The target is an acetyltransferase (GNAT) family protein from Bacteroidota.

Target sequence: MKLELIHDNYPWNLLLLADPDRAAISRYLGNSDCYVARDGEVLAGVAVLHSLSGTTAELMNIAVDPGLQQKGYGSRILSLLINRLKDQGFQLLEVGTGTFGYQLKFYQKLGFRVTAIRKDFFLEHYPEPVMEEGLQHKDMLLLSLDLTGSGQ

Starting binder sequence: MTRFERLLALLAEMAENSENPEGYNRLYDQAVEAYEEVLAKTGDEEEAYYAAQEIIREAQGYRF

Predicted complex (target, then binder):
């Protein structure tokens, strides 16, 4: 599986799967690096990275094709991104996610740790309630991965 | 347009723009089934809509 940086023809069907807010995606996509993950000729997923500084990146979006989910593609994509960021000299990778749901386990399995909370994030930045498992997402957890570890 | 109709329209658009529409078509069908089942059992459109949303949330990407 290979990551490819793209500059046009963005896979909106995948981007919208991970983040339902088209306006938010449009805002961060314009100043971020968008990668597509292909396994042979199959488009397996997408990831969007934003450089917060010369040493800190934020994962803004990551999605796997719904026909390919639960086959480890998500962790493969994220692992390839992590290696690319390490090679580029980044020291920290951040991601925001909800306070519940499978995404917390997904990130923590890859070594991310909770480092902050943005209270009311989903209430303030999404025009409609974001519901999952009968609960409304309100606060966002900031998760961080240290890229400088010698135990690579 | 109802919130459920907007959800289905989004899924249909995703399918039309995908190299692999089968996955999105499955989500569409599952969302309709979940909505109709809960609506028939409870009569509560809000609960039915959240059931449809949950189908898509379980299949969504890894941001949240």
């Amino acid at each position: 599986m290979k990551l490819e940086l793209i500059h046009d023809n963005y896979p909106w069907n995948l981007l919208l799967l991970a983040d339902p807010d088209r306006a938010a995606i449009s805002r961060y996509l314009g100043n971020s690096d968008c990668y597509v993950a292909r396994d042979g000729e199959v488009l397996a997923g997408v990831a969007v990275l934003h450089s917060l500084s010369g040493t800190t990146a934020e994962l803004m979006n990551i999605a796997v094709d719904p026909g390919l989910q639960q086959k480890g593609y998500g962790s493969r994509i994220l692992s390839l991104l992590i290696n690319r960021l390490k090679d580029q000299g980044f020291q920290l990778l951040e991601v925001g996610t909800g306070t519940f749901g499978y995404q917390l386990k997904f990130y923590q399995k890859l070594g991310f740790r909770v480092t902050a909370i943005r209270k009311d994030f989903f209430l303030e930045h999404y025009p409609e309630p974001v519901m999952e498992e009968g609960l409304q997402h309100k606060d966002m957890l900031l998760l961080s991965l240290d890229l400088t570890g010698s135990g690579q | 347009m109802t919130r459920f109709e907007r959800l289905l329209a989004l899924l249909a658009e995703m399918a039309e723009n995908s190299e692999n529409p089968e996955g999105y078509n499955r989500l569409y069908d599952q969302a309709v089934e979940a909505y109709e089942e809960v609506l028939a059992k409870t009569g509560d459109e809000e609960e039915a809509y959240y059931a449809a949303q949950e189908i898509i949330r379980e299949a969504q990407g890894y941001r949240f």

All structures, and all judgments of whether a mutation strengthens, weakens or preserves binding, are computed rather than measured.

In round 1, adding M14L+R63S to the starting binder should make no appreciable difference to binding. In the binder's first helix, L14 lies against target N13 and L16 just as methionine does. In the C-terminal tail, R63 packs against target A18 and M60 and hydrogen bonds with M60, G96 and T97, whereas the short serine finds no lasting partner. Binder G61 and Y62 also lose backbone hydrogen bonds, so the original tail arrangement appears to contribute less than its contacts suggest. The starting design remains the current lead.

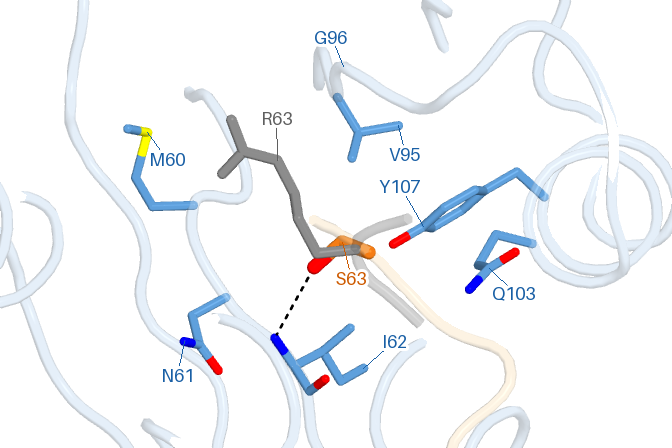
R63S is shown with target residues including M60, G96 and Y107, with the old side chain in gray, the new one in orange and the target's residues in blue. In every panel, a dashed line is a polar contact in that particular model; the discussion ignores those that don't recur across predictions.

In round 2, N17D+Y62F is scored against the current lead, and its predicted binding is better. Binder position 17, in helix 1, only grazes target N13 with either side chain. In the tail, Y62 lies among target I62, V64, G74, Y102 and F106, while F62, lacking the hydroxyl, merely brushes Y102 and Q103. New contacts appear along binder helix 3, where Y49, Y50 and E54 meet target E128, P129 and E132, respectively. The local contacts do not explain the gain, and neither mutation can be credited alone. Both are carried forward.

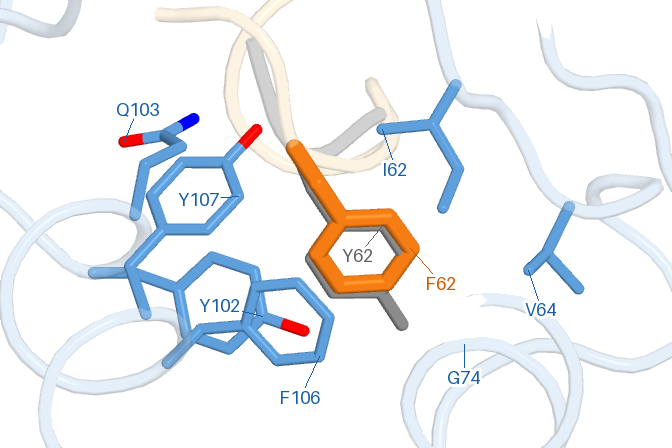
Y62F is shown with target I62, V64, Y102, Q103 and F106.

In round 3, the F64L variant's modelled hold on the target is neither firmer nor looser than the current lead's. The binder's terminal F64 makes only glancing contact with target T97, G98, Q103 and F122. The pose shifts with leucine, which packs against target I62, A63, Y102 and F106 and forms a backbone hydrogen bond with G74, while binder R26 loses its bond to target P66. These changes may offset one another, and the mutation is not kept.

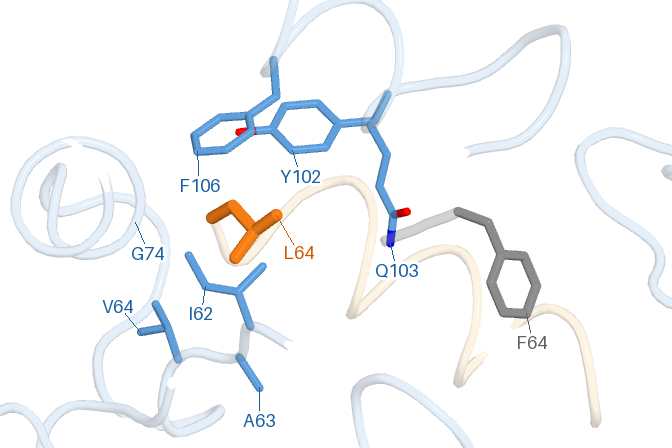
F64L is shown with target I62, A63, G74, Y102 and F106, with the old binder laid onto the new pose.

In round 4, L10A+M14Q, set against the current lead, is predicted to be a weaker binder. Both positions lie in helix 1. Alanine gives up the light contact of L10 with target L16, and glutamine exchanges methionine's packing on target L16 and L17 for a hydrogen bond to the N13 backbone. The salt bridge from binder E13 to target R22 also disappears. Thinner nonpolar coverage and the lost ion pair could account for the result, but the two mutations are not separated here. The pair is dropped.

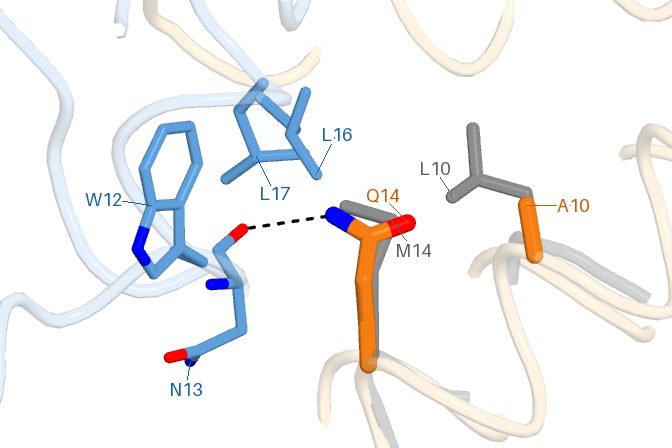
L10A+M14Q is shown with target W12, N13, L16 and L17.

In round 5, a binder carrying F62H+R63K is expected to attach about as firmly as the current lead. H62 packs against target Y102 and F106, with its backbone hydrogen bonded to Y107. K63 retains the positive charge and rests on target N61, replacing arginine's faint contacts around M60 and G96. The tail seems to tolerate these related side chains without profiting from them, and the current lead is unchanged.

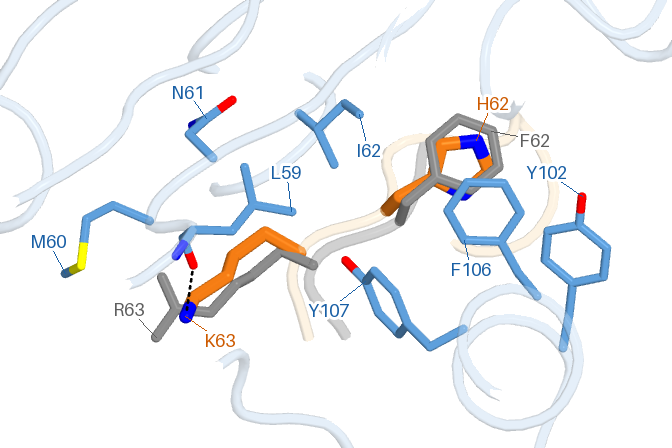
F62H+R63K is shown with target M60, N61, Y102, F106 and Y107.

In round 6, Y49L+R57Y rates as neutral for predicted binding. These helix 3 mutations remove the hydrogen bonds from binder Y49 to target E128 and from binder R57 to the target M131 backbone. L49 has no persistent contact, and Y57 rests on target V130 instead of E132. Binder R3 gains a salt bridge to target E128, which may compensate, although exposed hydrogen bonds often add little because water can replace them. Neither mutation is retained.

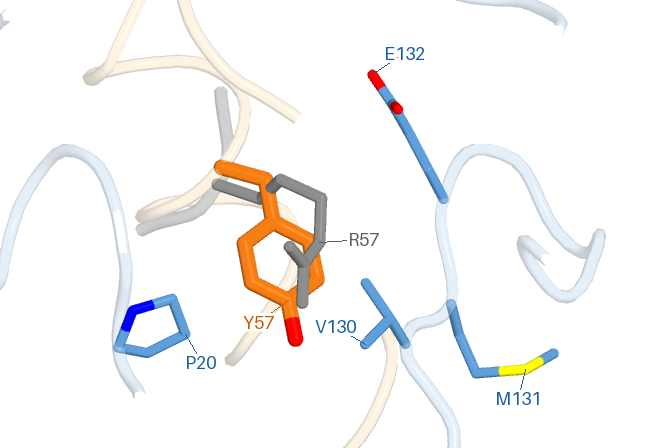
R57Y is shown with target P20, V130, M131 and E132.

In round 7, adding Y24L+Q60Y should make binding far weaker. In the current lead, Y24 of helix 2 hydrogen bonds to both the side chain and backbone of target N13 and packs against P66, while Q60, at the start of the tail, lies on target L17 and A18. Leucine cannot supply those hydrogen bonds, and tyrosine may be too bulky at position 60. The variant cannot be placed reliably on the target, so both explanations remain conjecture. It is discarded.

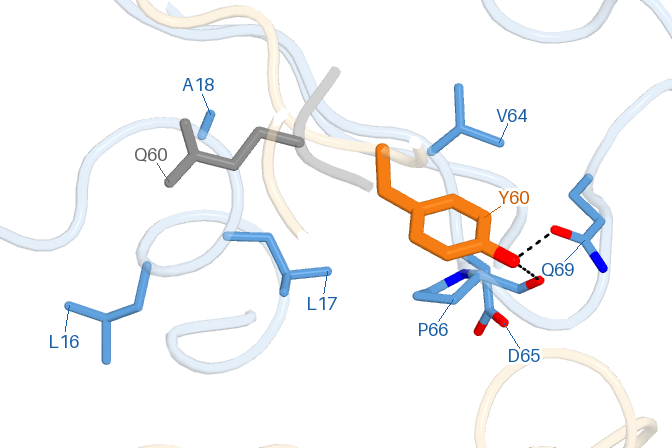
Q60Y is shown with target L17, A18, V64, P66 and Q69.

In round 8, M14Y is compared with the current lead, and its predicted binding is worse. Binder M14 fits against target N13, L16 and L17, but no trustworthy bound structure emerges for tyrosine. A large, rigid ring may be hard to accommodate in a space occupied by a flexible chain. Methionine stays in the current lead.

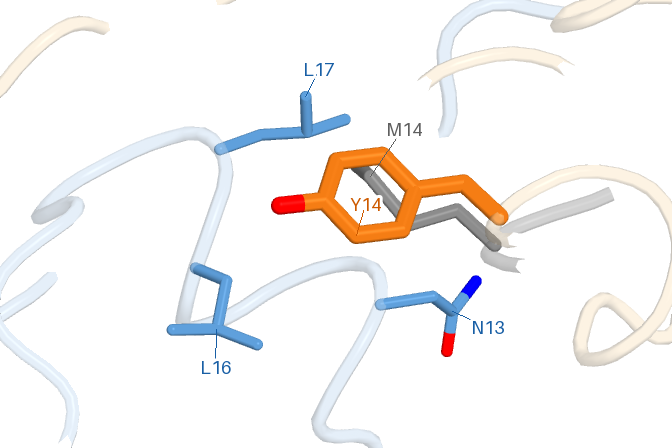
M14Y is shown with target N13, L16 and L17.

In round 9, the F64D variant's modelled hold on the target is far firmer. In place of the loosely engaged phenylalanine, D64 settles against target G72 and S75. It hydrogen bonds to the side chain and backbone of S75, and its own backbone bonds to K71 and Y102. This site is where a target loop enters a helix, and the free backbone NH groups at a helix's start generally suit a carboxylate. That may explain why aspartate helps where leucine does not. Binder D17 also gains hydrogen bonds to target N13, and binder R3 pairs with target E128. F64D joins the current lead.

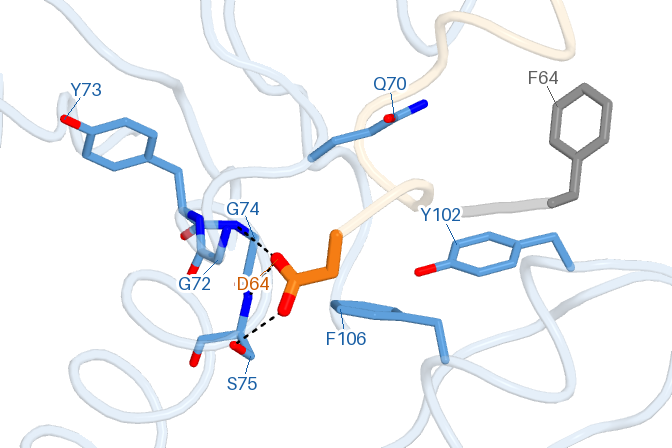
F64D is shown with target G72, Y73, G74, S75 and Y102, with the old binder laid onto the new pose.

In round 10, M14Q, set against the current lead, is predicted to be a stronger binder. As in round 4, glutamine gives up packing on target L16 and L17 and hydrogen bonds to the N13 backbone. Binder Q60 and G61 gain backbone bonds to target V64 and Q69, although the bridge from binder R3 to target E128 lapses. A neutral amide appears well suited to the exposed backbone at N13. The different result in round 4 could reflect either L10A or the absence of D64. M14Q is carried forward.

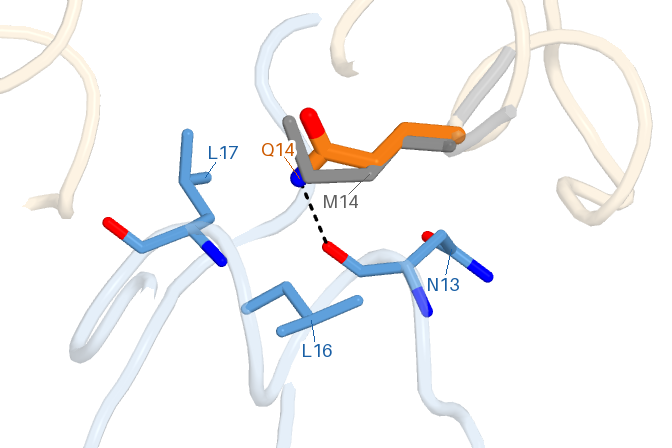
M14Q is shown with target N13, L16 and L17.

In round 11, a binder carrying R57I is expected to attach with roughly equal firmness. Isoleucine replaces arginine's hydrogen bond to the target M131 backbone with packing against E132. The bridge from binder R3 to target E128 returns, while the newly gained backbone bonds of binder Q60 and G61 are lost. Together with round 6, this suggests that position 57 does not need a positive charge. The current lead stays as it is.

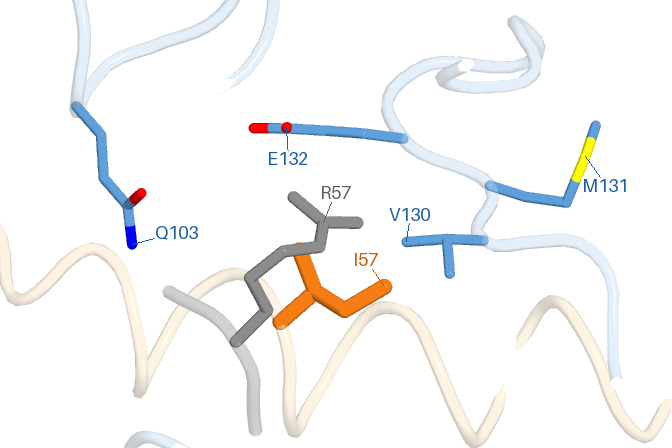
R57I is shown with target Q103, V130, M131 and E132.

In round 12, D17N+E58D rates as a large loss for predicted binding. Binder D17 hydrogen bonds to the side chain and backbone of target N13, whereas asparagine, a weaker acceptor, hardly reaches that residue. Near the end of helix 3, E58 only skims target Q69 and Y102, but D58 places its negative charge close to target E132. Lost hydrogen bonds, charge repulsion and aspartate's poor helix propensity could all contribute. Neither mutation is kept.

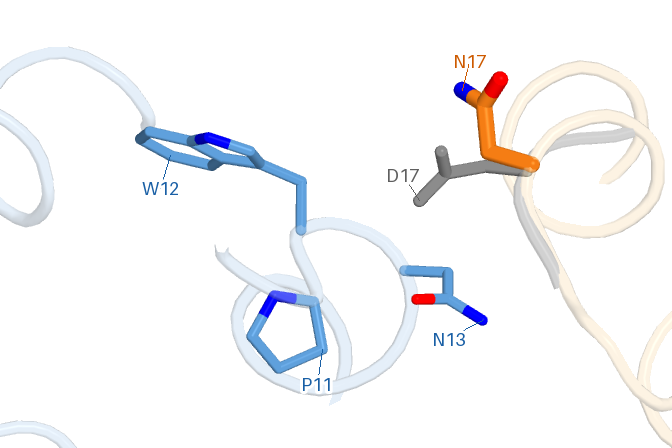
D17N is shown with target P11, W12 and N13.

In round 13, adding I56Y+R57I should make binding tighter. In helix 3, I56 scarcely contacts target L17, while the longer tyrosine packs on it and hydrogen bonds to the L16 backbone. I57 again lies against target E132. Elsewhere, binder L10 and N20 gain packing on target L16 and D65, with the same exchange of R3, Q60 and G61 contacts seen in round 11. Because R57I alone is neutral on the same background, the gain probably comes from Y56, whose ring and hydroxyl suit a nonpolar patch edged by backbone. Both mutations enter the current lead.

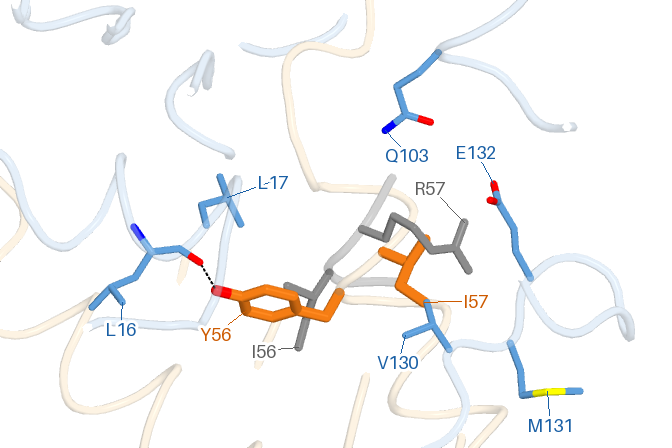
I56Y+R57I is shown with target L16, L17, V130, M131 and E132.

In round 14, E13Q+Y56F is assessed against the current lead, and its predicted binding is worse. In helix 1, neutral Q13 loses the salt bridge to target R22. F56 still packs on target L17 and also meets P20, but has no hydroxyl to bond with L16. Each mutation removes a polar interaction while largely preserving shape, so either or both may be responsible. The binder retains E13 and Y56.

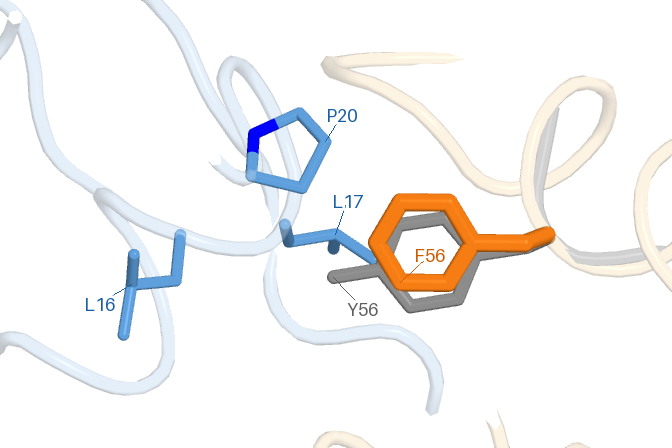
Y56F is shown with target L16, L17 and P20.

In round 15, the Q14E variant's modelled hold on the target is far looser. Glutamate packs against target N13 and L16 but loses the hydrogen bond to the N13 backbone, and binder Q60 loses its bond to target L17. Unlike glutamine, a carboxylate cannot donate to a backbone carbonyl. Since uncharged methionine and leucine are tolerated without this bond, the larger cost may be placing a charge against a leucine and close to the binder's own E13 and D17. Q14 is retained.

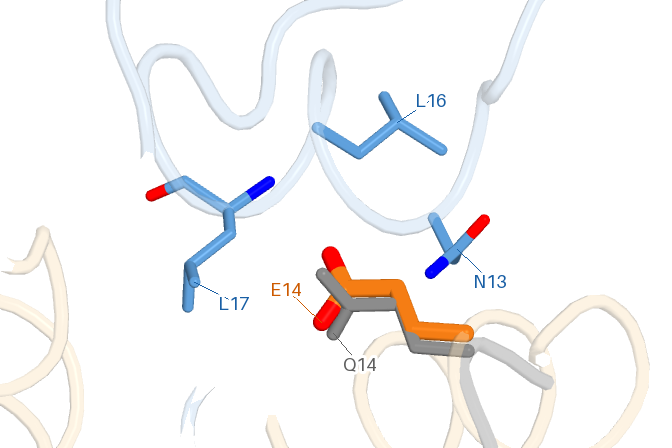
Q14E is shown with target N13, L16 and L17.

In round 16, E58P, set against the current lead, is predicted to be a much weaker binder. Neither side chain makes sustained contact with the target, so the effect is probably indirect. Proline lacks a backbone NH and may distort the end of helix 3. Consistent with this, binder I57 leaves target E132, binder A59 switches its backbone bond from target Q69 to Q103, and the tail's contacts rearrange. The mutation is not adopted.

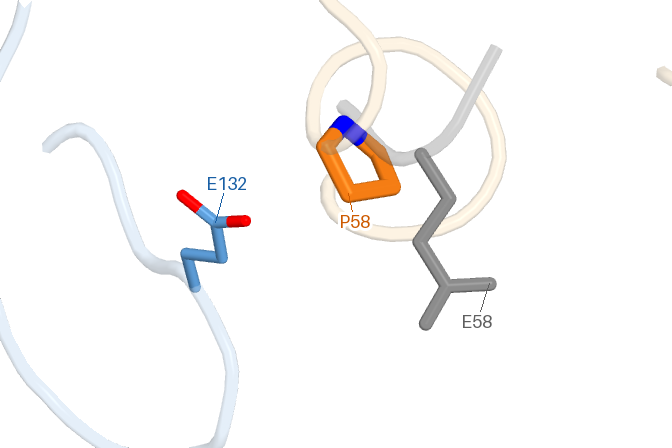
E58P is shown with target E132.

The best design overall is the round 13 variant, which carries M14Q+N17D+I56Y+R57I+Y62F+F64D. It is predicted to bind far better than the starting design, and its interface is modelled with confidence.

Final binder sequence: MTRFERLLALLAEQAEDSENPEGYNRLYDQAVEAYEEVLAKTGDEEEAYYAAQEIYIEAQGFRD

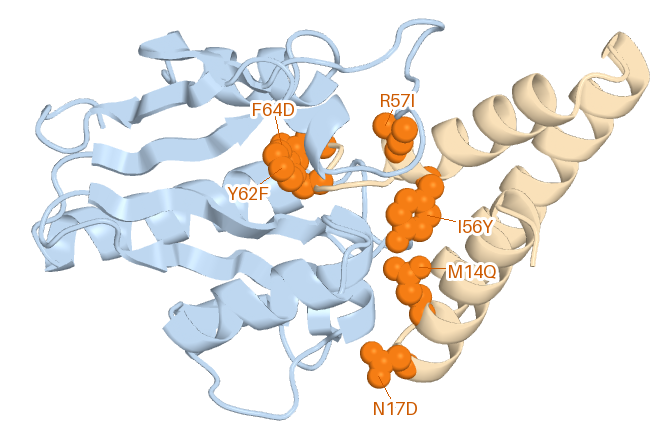
The whole final complex is shown with the target in pale blue, the binder in pale orange and the side chains that differ from the start as orange spheres.

The predictions favor a binder that satisfies the target's exposed backbone groups and covers the nonpolar surface beside them. The clearest preference is for aspartate at binder position 64, against target G72, G74 and S75. Around target N13, they favor a neutral amide at binder position 14, together with the hydrogen bonds of D17 and Y24. Tyrosine at binder position 56 suits target L16 and L17, and binder F62 lies among target I62, V64 and F106, although histidine also appears tolerable there. An acid at binder position 13 complements target R22. The evidence for binder E13, D17, Y24 and F62 comes from paired mutations and is less certain, while positions 49, 57 and 63 appear permissive.

The predictions disfavor tyrosine or glutamate at binder position 14 and proline at position 58. On paired evidence only, they also argue against alanine at position 10, aspartate at position 58 and tyrosine at position 60.